The starting design is an 80-residue minibinder that lays its first strand alongside a strand of its target, an LGFP repeat-containing protein from Actinomycetes, and rests its third helix on the neighbouring surface.

Target sequence: GYGVPTTNELATPDRVGRYNHFSGGASIYWTPTTGAHAVQGRIRDLWAQLGWETGSLGYPTSDEKATADGEGRQNTFSNGAVVWAPAGGAHAVVGSIYKRYAELGGVASKLGYPTSNEVAATGGRASTFQHGKITWNATTGKTTVTYK

Starting binder sequence: MKRKLKKSTIELLFKNKNGKIDRVKETLFGYSDESDEEIEERNRRIFRKLIKKHPKAFEEMSEEDKEEVFQLAFNIMKSQ

This is the structural model for those sequences.
Amino acid sequence: GYGVPTTNELATPDRVGRYNHFSGGASIYWTPTTGAHAVQGRIRDLWAQLGWETGSLGYPTSDEKATADGEGRQNTFSNGAVVWAPAGGAHAVVGSIYKRYAELGGVASKLGYPTSNEVAATGGRASTFQHGKITWNATTGKTTVTYK
Amino acid sequence: MKRKLKKSTIELLFKNKNGKIDRVKETLFGYSDESDEEIEERNRRIFRKLIKKHPKAFEEMSEEDKEEVFQLAFNIMKSQ
């Protein structure tokens, strides 16, 4: 093994002396069926953190665009969306919770912006939003919206 | 008077019909004292060289697909 000193100095062996500051950097994902879609900034960071196309979000299905209220940014993906708010940052909404959120109007809904990624909850999954939450029950497949 | 640089490093990810992902990386750029035409010409040359360097990554793309990717990357760079 290569047991070297600090993990927090990770400009490191797998990057062969290249150091990329991706100021304005982006990923463009292309397939024959989707065409090209760009993901950038904090949304790209979260997509990468969640495993790119093999993770819970899947692959991008839209370019980045302004949210309905004009204050944030979002990309849609095959299994969800990432929504970025200036104050709260980027959060992913996936699966059945995303479907329900989109049906309600997404950012324009009473829920507002997501404030968490999807997390485990008793009996299923949950996502939190500025004005409520959506839970998904793994046994029934049902989502429940709770406003605050 | 100091010219201002706009640049963007773009990672291109291609999922071919066999499900394999290819990754290529390139930097597009322009300077504030250049015309739009000069900036576009430079970046089209960069993109053509990228295609020649990675023929397998681009082999499933039509000329329209390549143009779509270029315009998307170029517009990201210009927005910097």
């Amino acid at each position: 093994g290569y047991g070297v000193p600090t993990t927090n100095e990770l400009a490191t062996p797998d990057r062969v002396g290249r150091y990329n500051h991706f100021s304005g950097g982006a990923s463009i994902y292309w397939t024959p069926t989707t065409g090209a879609h760009a993901v950038q900034g904090r949304i790209r960071d979260l997509w990468a953190q969640l495993g790119w196309e093999t993770g819970s979000l899947g692959y991008p299905t839209s370019d980045e665009k302004a949210t309905a209220d004009g204050e944030g940014r979002q990309n849609t993906f095959s299994n969800g969306a990432v929504v970025w708010a200036p104050a709260g940052g980027a959060h992913a909404v996936v699966g059945s919770i995303y479907k329900r959120y989109a049906e309600l109007g997404g950012v324009a809904s009473k829920l507002g912006y997501p404030t968490s990624n999807e997390v485990a909850a008793t009996g299923g999954r949950a996502s939190t939003f500025q004005h409520g939450k959506i839970t998904w029950n793994a046994t029934t497949g049902k989502t429940t919206v709770t406003y605050k | 008077m100091k010219r201002k640089l706009k640049k963007s490093t773009i990672e291109l990810l291609f999922k071919n019909k066999n499900g394999k992902i290819d990754r290529v990386k390139e930097t597009l750029f322009g300077y504030s004292d250049e015309s739009d035409e000069e900036i576009e010409e430079r970046n089209r040359r960069i993109f053509r060289k990228l295609i020649k360097k990675h023929p397998k990554a681009f082999e499933e793309m039509s000329e329209e697909d390549k143009e779509e990717v270029f315009q998307l990357a170029f517009n990201i760079m210009k927005s910097q």

All structures and outcomes here come from computational prediction, and none has been measured.

Binder residues T9, E11, L13 and K15 form backbone hydrogen bonds with the target's A26, I28 and W30, and E11 adds a salt bridge to target R44. The binder's F14, E60, M61 and D65 gather around target W30, while its helix residues E68, L72 and I76 cover a patch that includes target A26, I28 and A36.

The first candidate changes D to R at position 65 and E to K at position 68, and predicted binding deteriorates sharply. The original helix residues lie against target W30 and A36. With both charges reversed, the binder cannot be placed reliably. Long, positive side chains may suit this patch poorly, though neither mutation is tested alone.

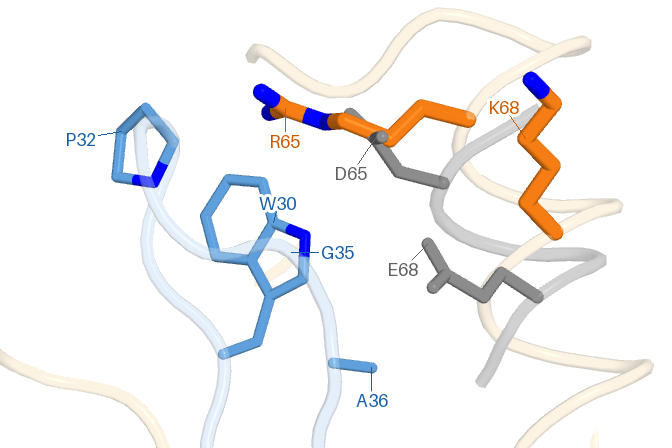
D to R at position 65 and E to K at position 68, overlaid on the earlier pose, with old side chains gray, new ones orange and target W30, P32, G35 and A36 blue. Here and below, any dashes link polar atoms that lie close in one sampled model; a bond that most other predictions lack is treated as absent in the text.

Changing E to L at position 11 and V to F at position 69 produces a loss in predicted binding. L11 trades the salt bridge for contact with target Y19, S27 and W52, while F69 presses on target I28, which the valine only grazed. The binder shifts and loses hydrogen bonds to target G24 and W30, perhaps because the larger helix residue needs room.

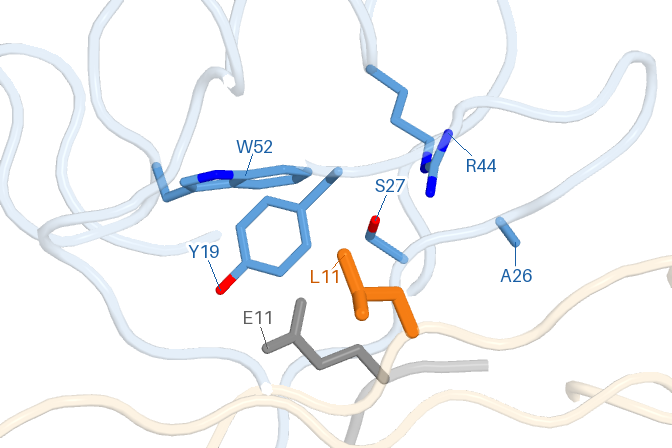
E to L at position 11, near target Y19, S27, R44 and W52.

The candidate with S to N at position 8 and K to I at position 15 is predicted to lower affinity. S8 hydrogen-bonds to target G24, and K15 lies against target Y29 and T31 while pairing with the W30 backbone. Their replacements only brush the target and the pose moves, suggesting that the strand loosens at both ends.

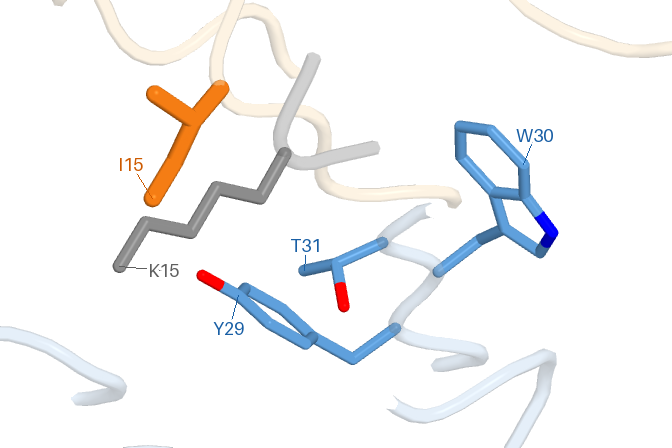
K to I at position 15, beside target Y29, W30 and T31.

The D to L mutation at position 65 shows reduced binding in the model. Leucine keeps the contact with target W30 and also reaches G35 and A36. However, among other rearrangements, binder L13 loses its backbone bond to W30, so the extra helix packing may come at the strand's expense.

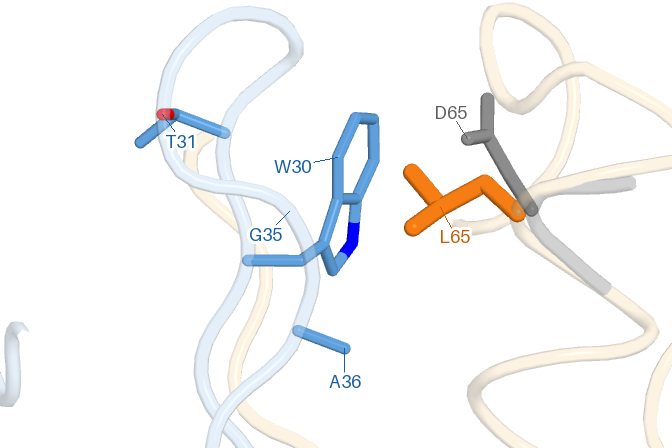
D to L at position 65, with target W30, G35 and A36.

With L to E at position 72 and I to P at position 76, computed binding is greatly weakened. The original side chains cover target A26, I28 and A36 through A38, and no dependable pose emerges without them. Burying a charge is costly and proline disrupts helices, so either mutation could be responsible.

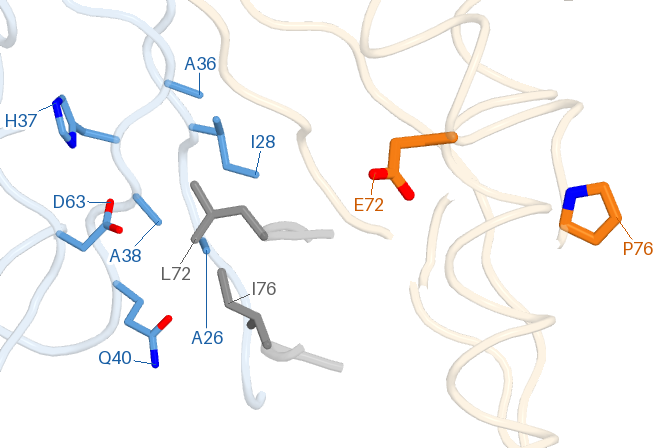
L to E at position 72 and I to P at position 76, overlaid on the earlier pose near target A26, I28 and A36.

For D to T at position 65, predicted binding deteriorates. Threonine still meets target W30, and binder V69 gains contact with target I28, but E68 loses target A36 and L72 loses target H37 and A38. A side chain branched close to the backbone may alter how the helix sits.

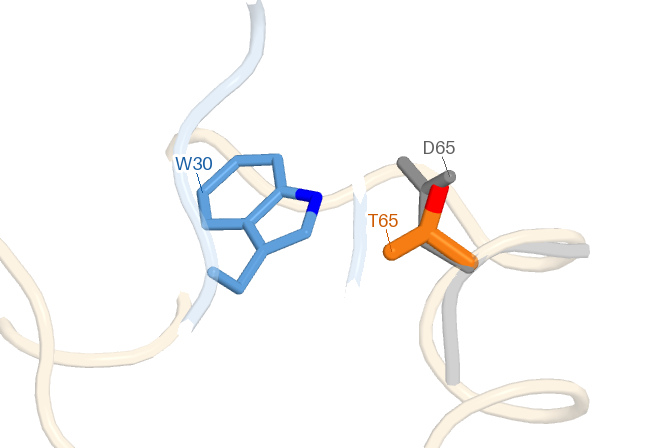
D to T at position 65, beside target W30.

Introducing F to R at position 14 and L to F at position 72 produces a large loss in expected binding. F14 normally lies against target W30 and L72 against the patch around target I28, but this candidate has no trustworthy placement. A charge replacing an aromatic ring, crowding by the new phenylalanine, or both could be at fault.

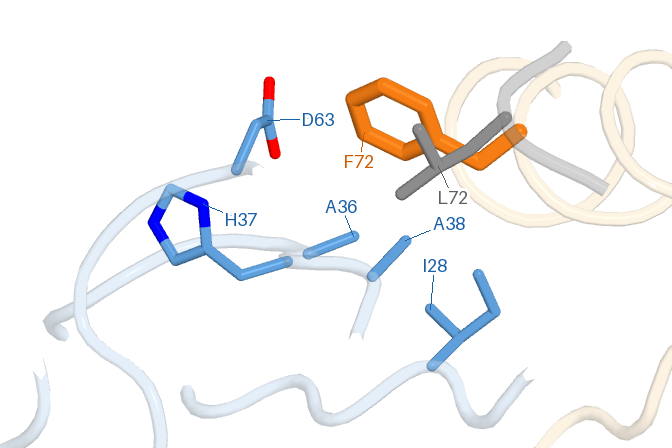
L to F at position 72, with target I28, A36, H37 and A38.

K to R at position 15 is predicted to leave affinity about the same. The pose shifts, and arginine exchanges lysine's contacts with target Y29, W30 and T31 for packing and a hydrogen bond with target Y59. The trade appears roughly even, and the starting design remains the best design so far.

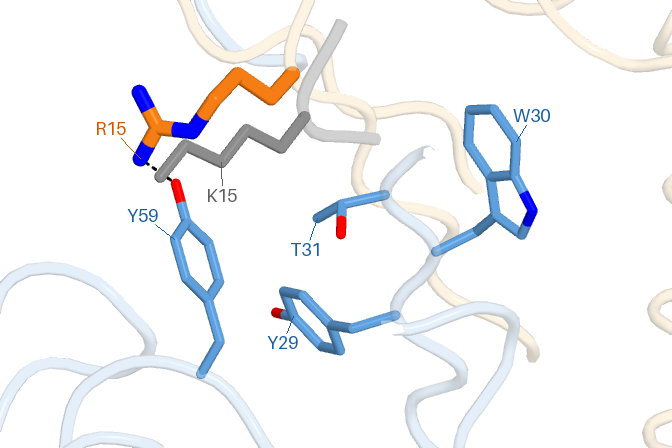
K to R at position 15, near target Y29, T31 and Y59.

The candidate with L to M at position 13 and K to Q at position 15 shows improved predicted binding. Both strand positions keep their backbone bonds. M13 retains target Y29 and reaches W47 in place of S27, while Q15 retains target T31 but leaves Y29. Flexible methionine may fit better among the aromatic rings, although its effect cannot be separated from glutamine's. Both mutations are carried forward.

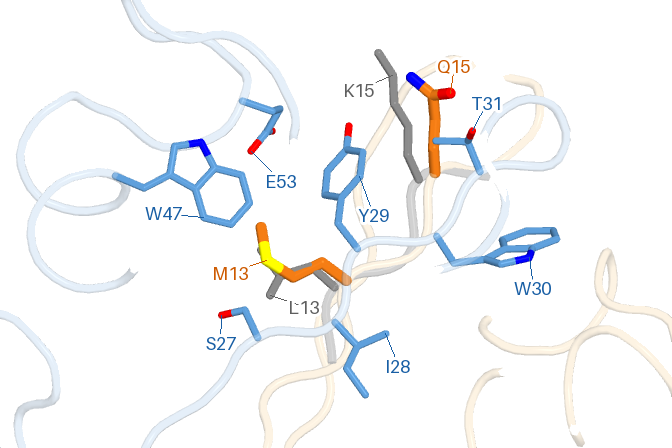
L to M at position 13 and K to Q at position 15, with target Y29, T31 and W47.

With I to Y at position 10 and E to Y at position 11, modelled binding is much weaker than in the best design so far. Position 10 moves from target I28 to A26, and Y11 keeps its backbone bonds but loses the salt bridge to target R44. The two rings seem to sacrifice useful contacts for little return.

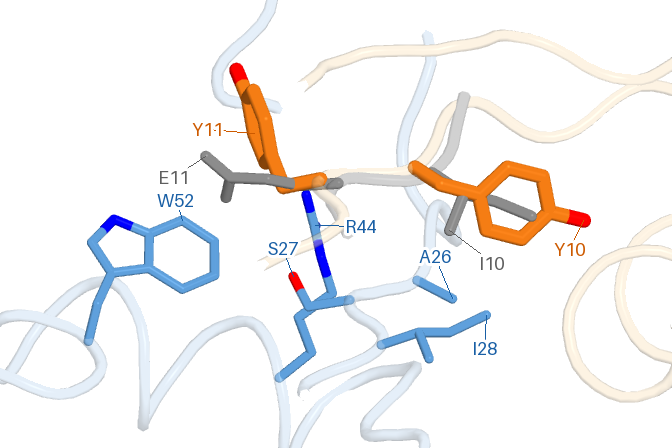
I to Y at position 10 and E to Y at position 11, near target A26, I28 and R44, with the old binder overlaid on the new pose.

For K to I at position 25 and D to L at position 65, predicted binding deteriorates severely. On the second strand, I25 meets target Y19 where lysine had no lasting contact, and L65 touches target G35 as well as W30. The binder shifts, and its Q15 loses target T31. As before with L65, added hydrophobic contact may disturb the wider fit.

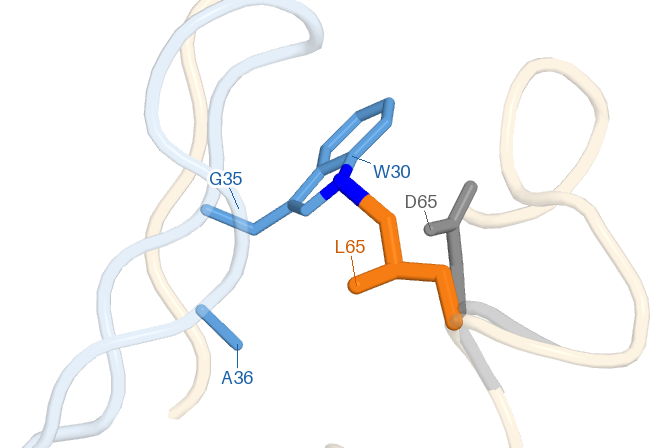
D to L at position 65, near target W30, G35 and A36, with the old binder overlaid on the new pose.

Introducing D to E at position 65 produces essentially no change in computed binding. Glutamate stays against target W30, although binder E68 loses target A36. Since leucine and threonine fare worse, negative charge may be what suits this position. D65 is retained.

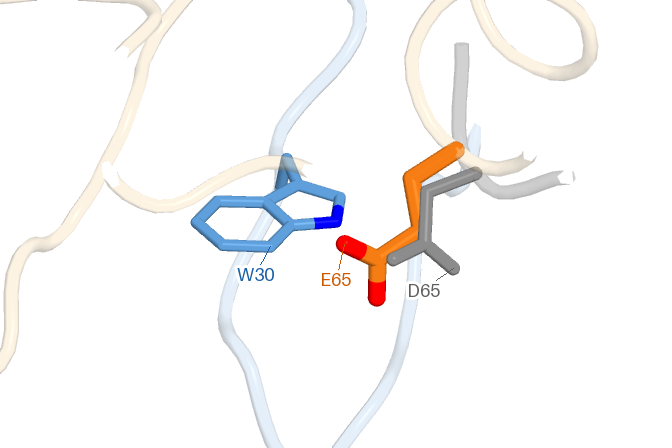
D to E at position 65, beside target W30.

The combination of E to L at position 11 and K to D at position 25 is predicted to enhance affinity. L11 keeps the backbone pairing and rests against target S27, giving up the salt bridge to R44, which is evidently dispensable here. Position 25 has no persistent target contact before or after, so the contacts do not fully explain the gain. The earlier loss with L11 may reflect its partner mutation at position 69. Both L11 and D25 are carried forward.

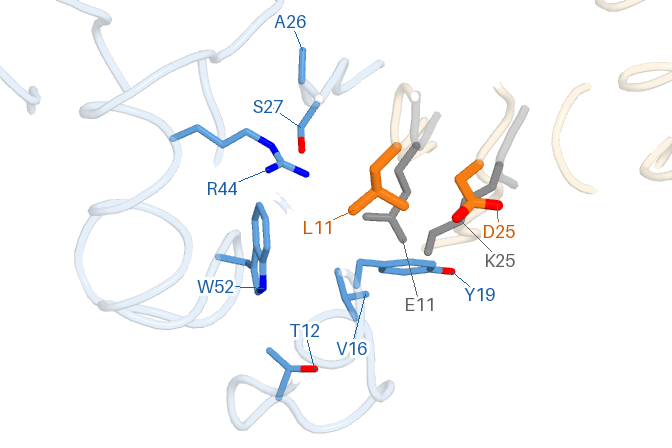
E to L at position 11 and K to D at position 25, with target Y19, S27, R44 and W52.

The I to V mutation at position 21 shows improved binding in the model. This second-strand residue touches target Y29 and E53 both before and after. Valine is one carbon smaller and may fit more comfortably, but the unchanged contacts leave the reason open. V21 joins the best design so far.

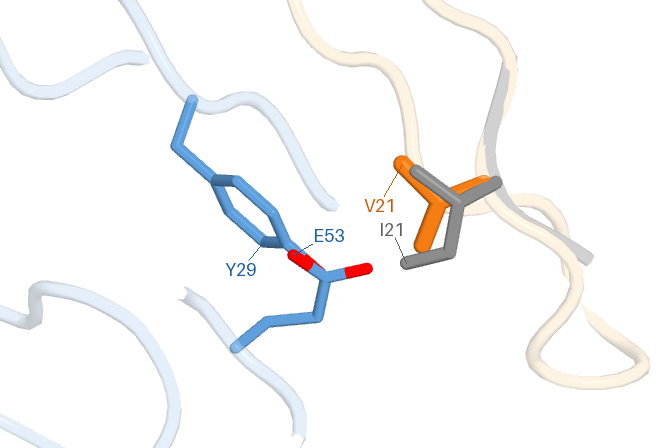
I to V at position 21, against target Y29 and E53.

With M to F at position 13 and I to V at position 76, expected binding is weakened. F13 adds target S27 and E53 to the Y29, W47 and W52 that methionine now touches, but binder F14 loses target W30 and V21 loses target Y29. The shorter V76 keeps target A26 while losing I28 and Q40. The ring may displace its neighbours, or the helix may lose too much packing.

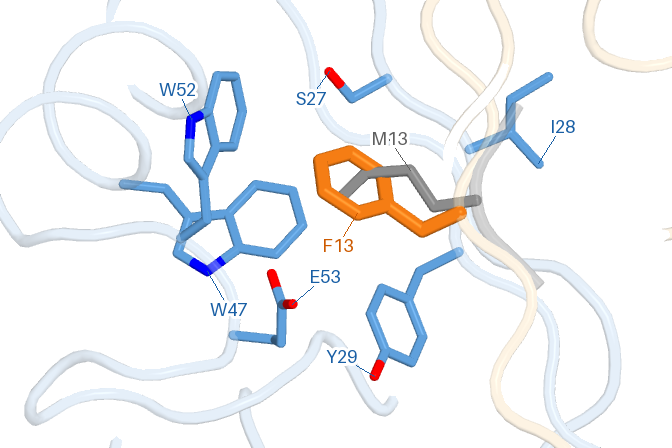
M to F at position 13, among target Y29, W47, W52 and E53.

For L to Y at position 11 and M to W at position 13, predicted binding deteriorates steeply. In the best design so far, both residues touch target W52 and pair with the target strand. No convincing pose is found after the change, plausibly because two large rings on the same face of the strand overfill the space.

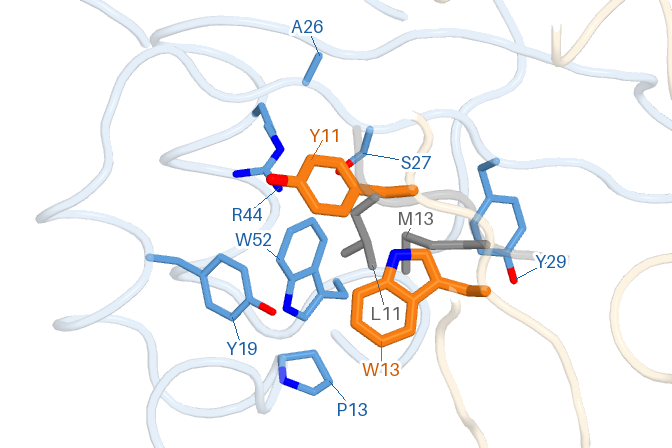
L to Y at position 11 and M to W at position 13, overlaid on the earlier pose near target Y19, Y29 and W52.

Changing Q to E at position 15 produces no appreciable change in modelled binding. Glutamate keeps glutamine's current contacts with target Y29 and T31 and the backbone bond to W30, and adds a hydrogen bond to Y29. The cost of drawing a charged group partly out of water may offset that bond. Q15 stays.

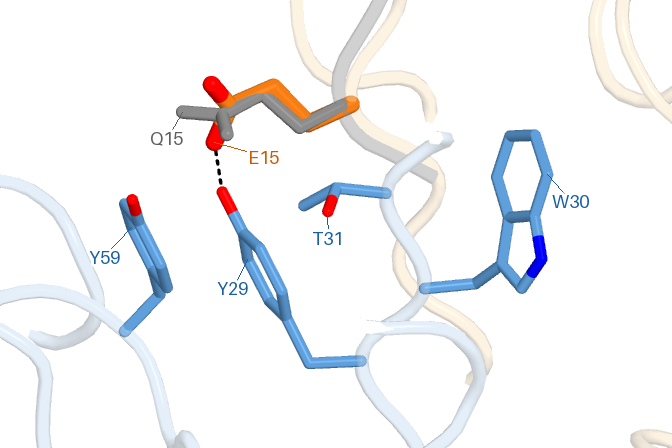
Q to E at position 15, with target Y29, W30 and T31.

The best design overall carries E to L at position 11, L to M at position 13, K to Q at position 15, I to V at position 21 and K to D at position 25. It is predicted to bind far better than the starting design, and its interface is modelled with confidence.

Final binder sequence: MKRKLKKSTILLMFQNKNGKVDRVDETLFGYSDESDEEIEERNRRIFRKLIKKHPKAFEEMSEEDKEEVFQLAFNIMKSQ

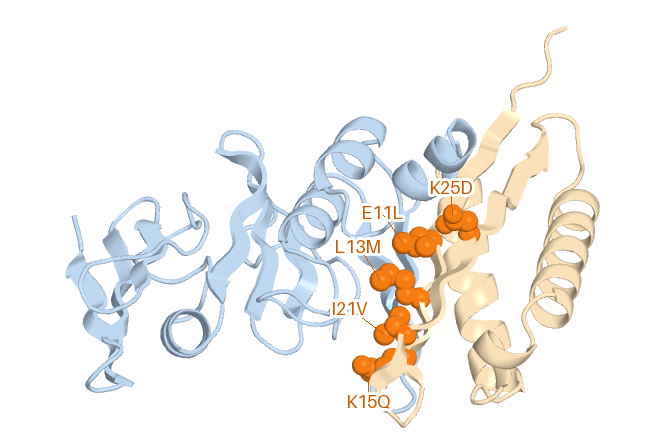
The final complex, with the target pale blue, the binder pale orange and the side chains that differ from the start as orange spheres.

Against this target, the predictions favor a binder strand whose positions 11, 13 and 15 pair with the backbone of target A26, I28 and W30. Leucine at 11 and methionine at 13 suit the aromatic surface of target Y29, W47 and W52, although each enters alongside another mutation. Position 15 accepts long polar side chains, and valine is preferred to isoleucine at 21. On the other face, the favored design keeps hydrophobic I10, L12, L72 and I76 around target I28, with F14 and an acidic residue at 65 beside target W30.

The predictions disfavor leucine or threonine at 65. They also disfavor, on the evidence of paired mutations, new aromatic rings at 10, 11, 13, 69 or 72, positive charges at 65 and 68, and a charge or proline in the helix's hydrophobic face. Overall, they reward moderately sized side chains that let the strand and helix stay seated together.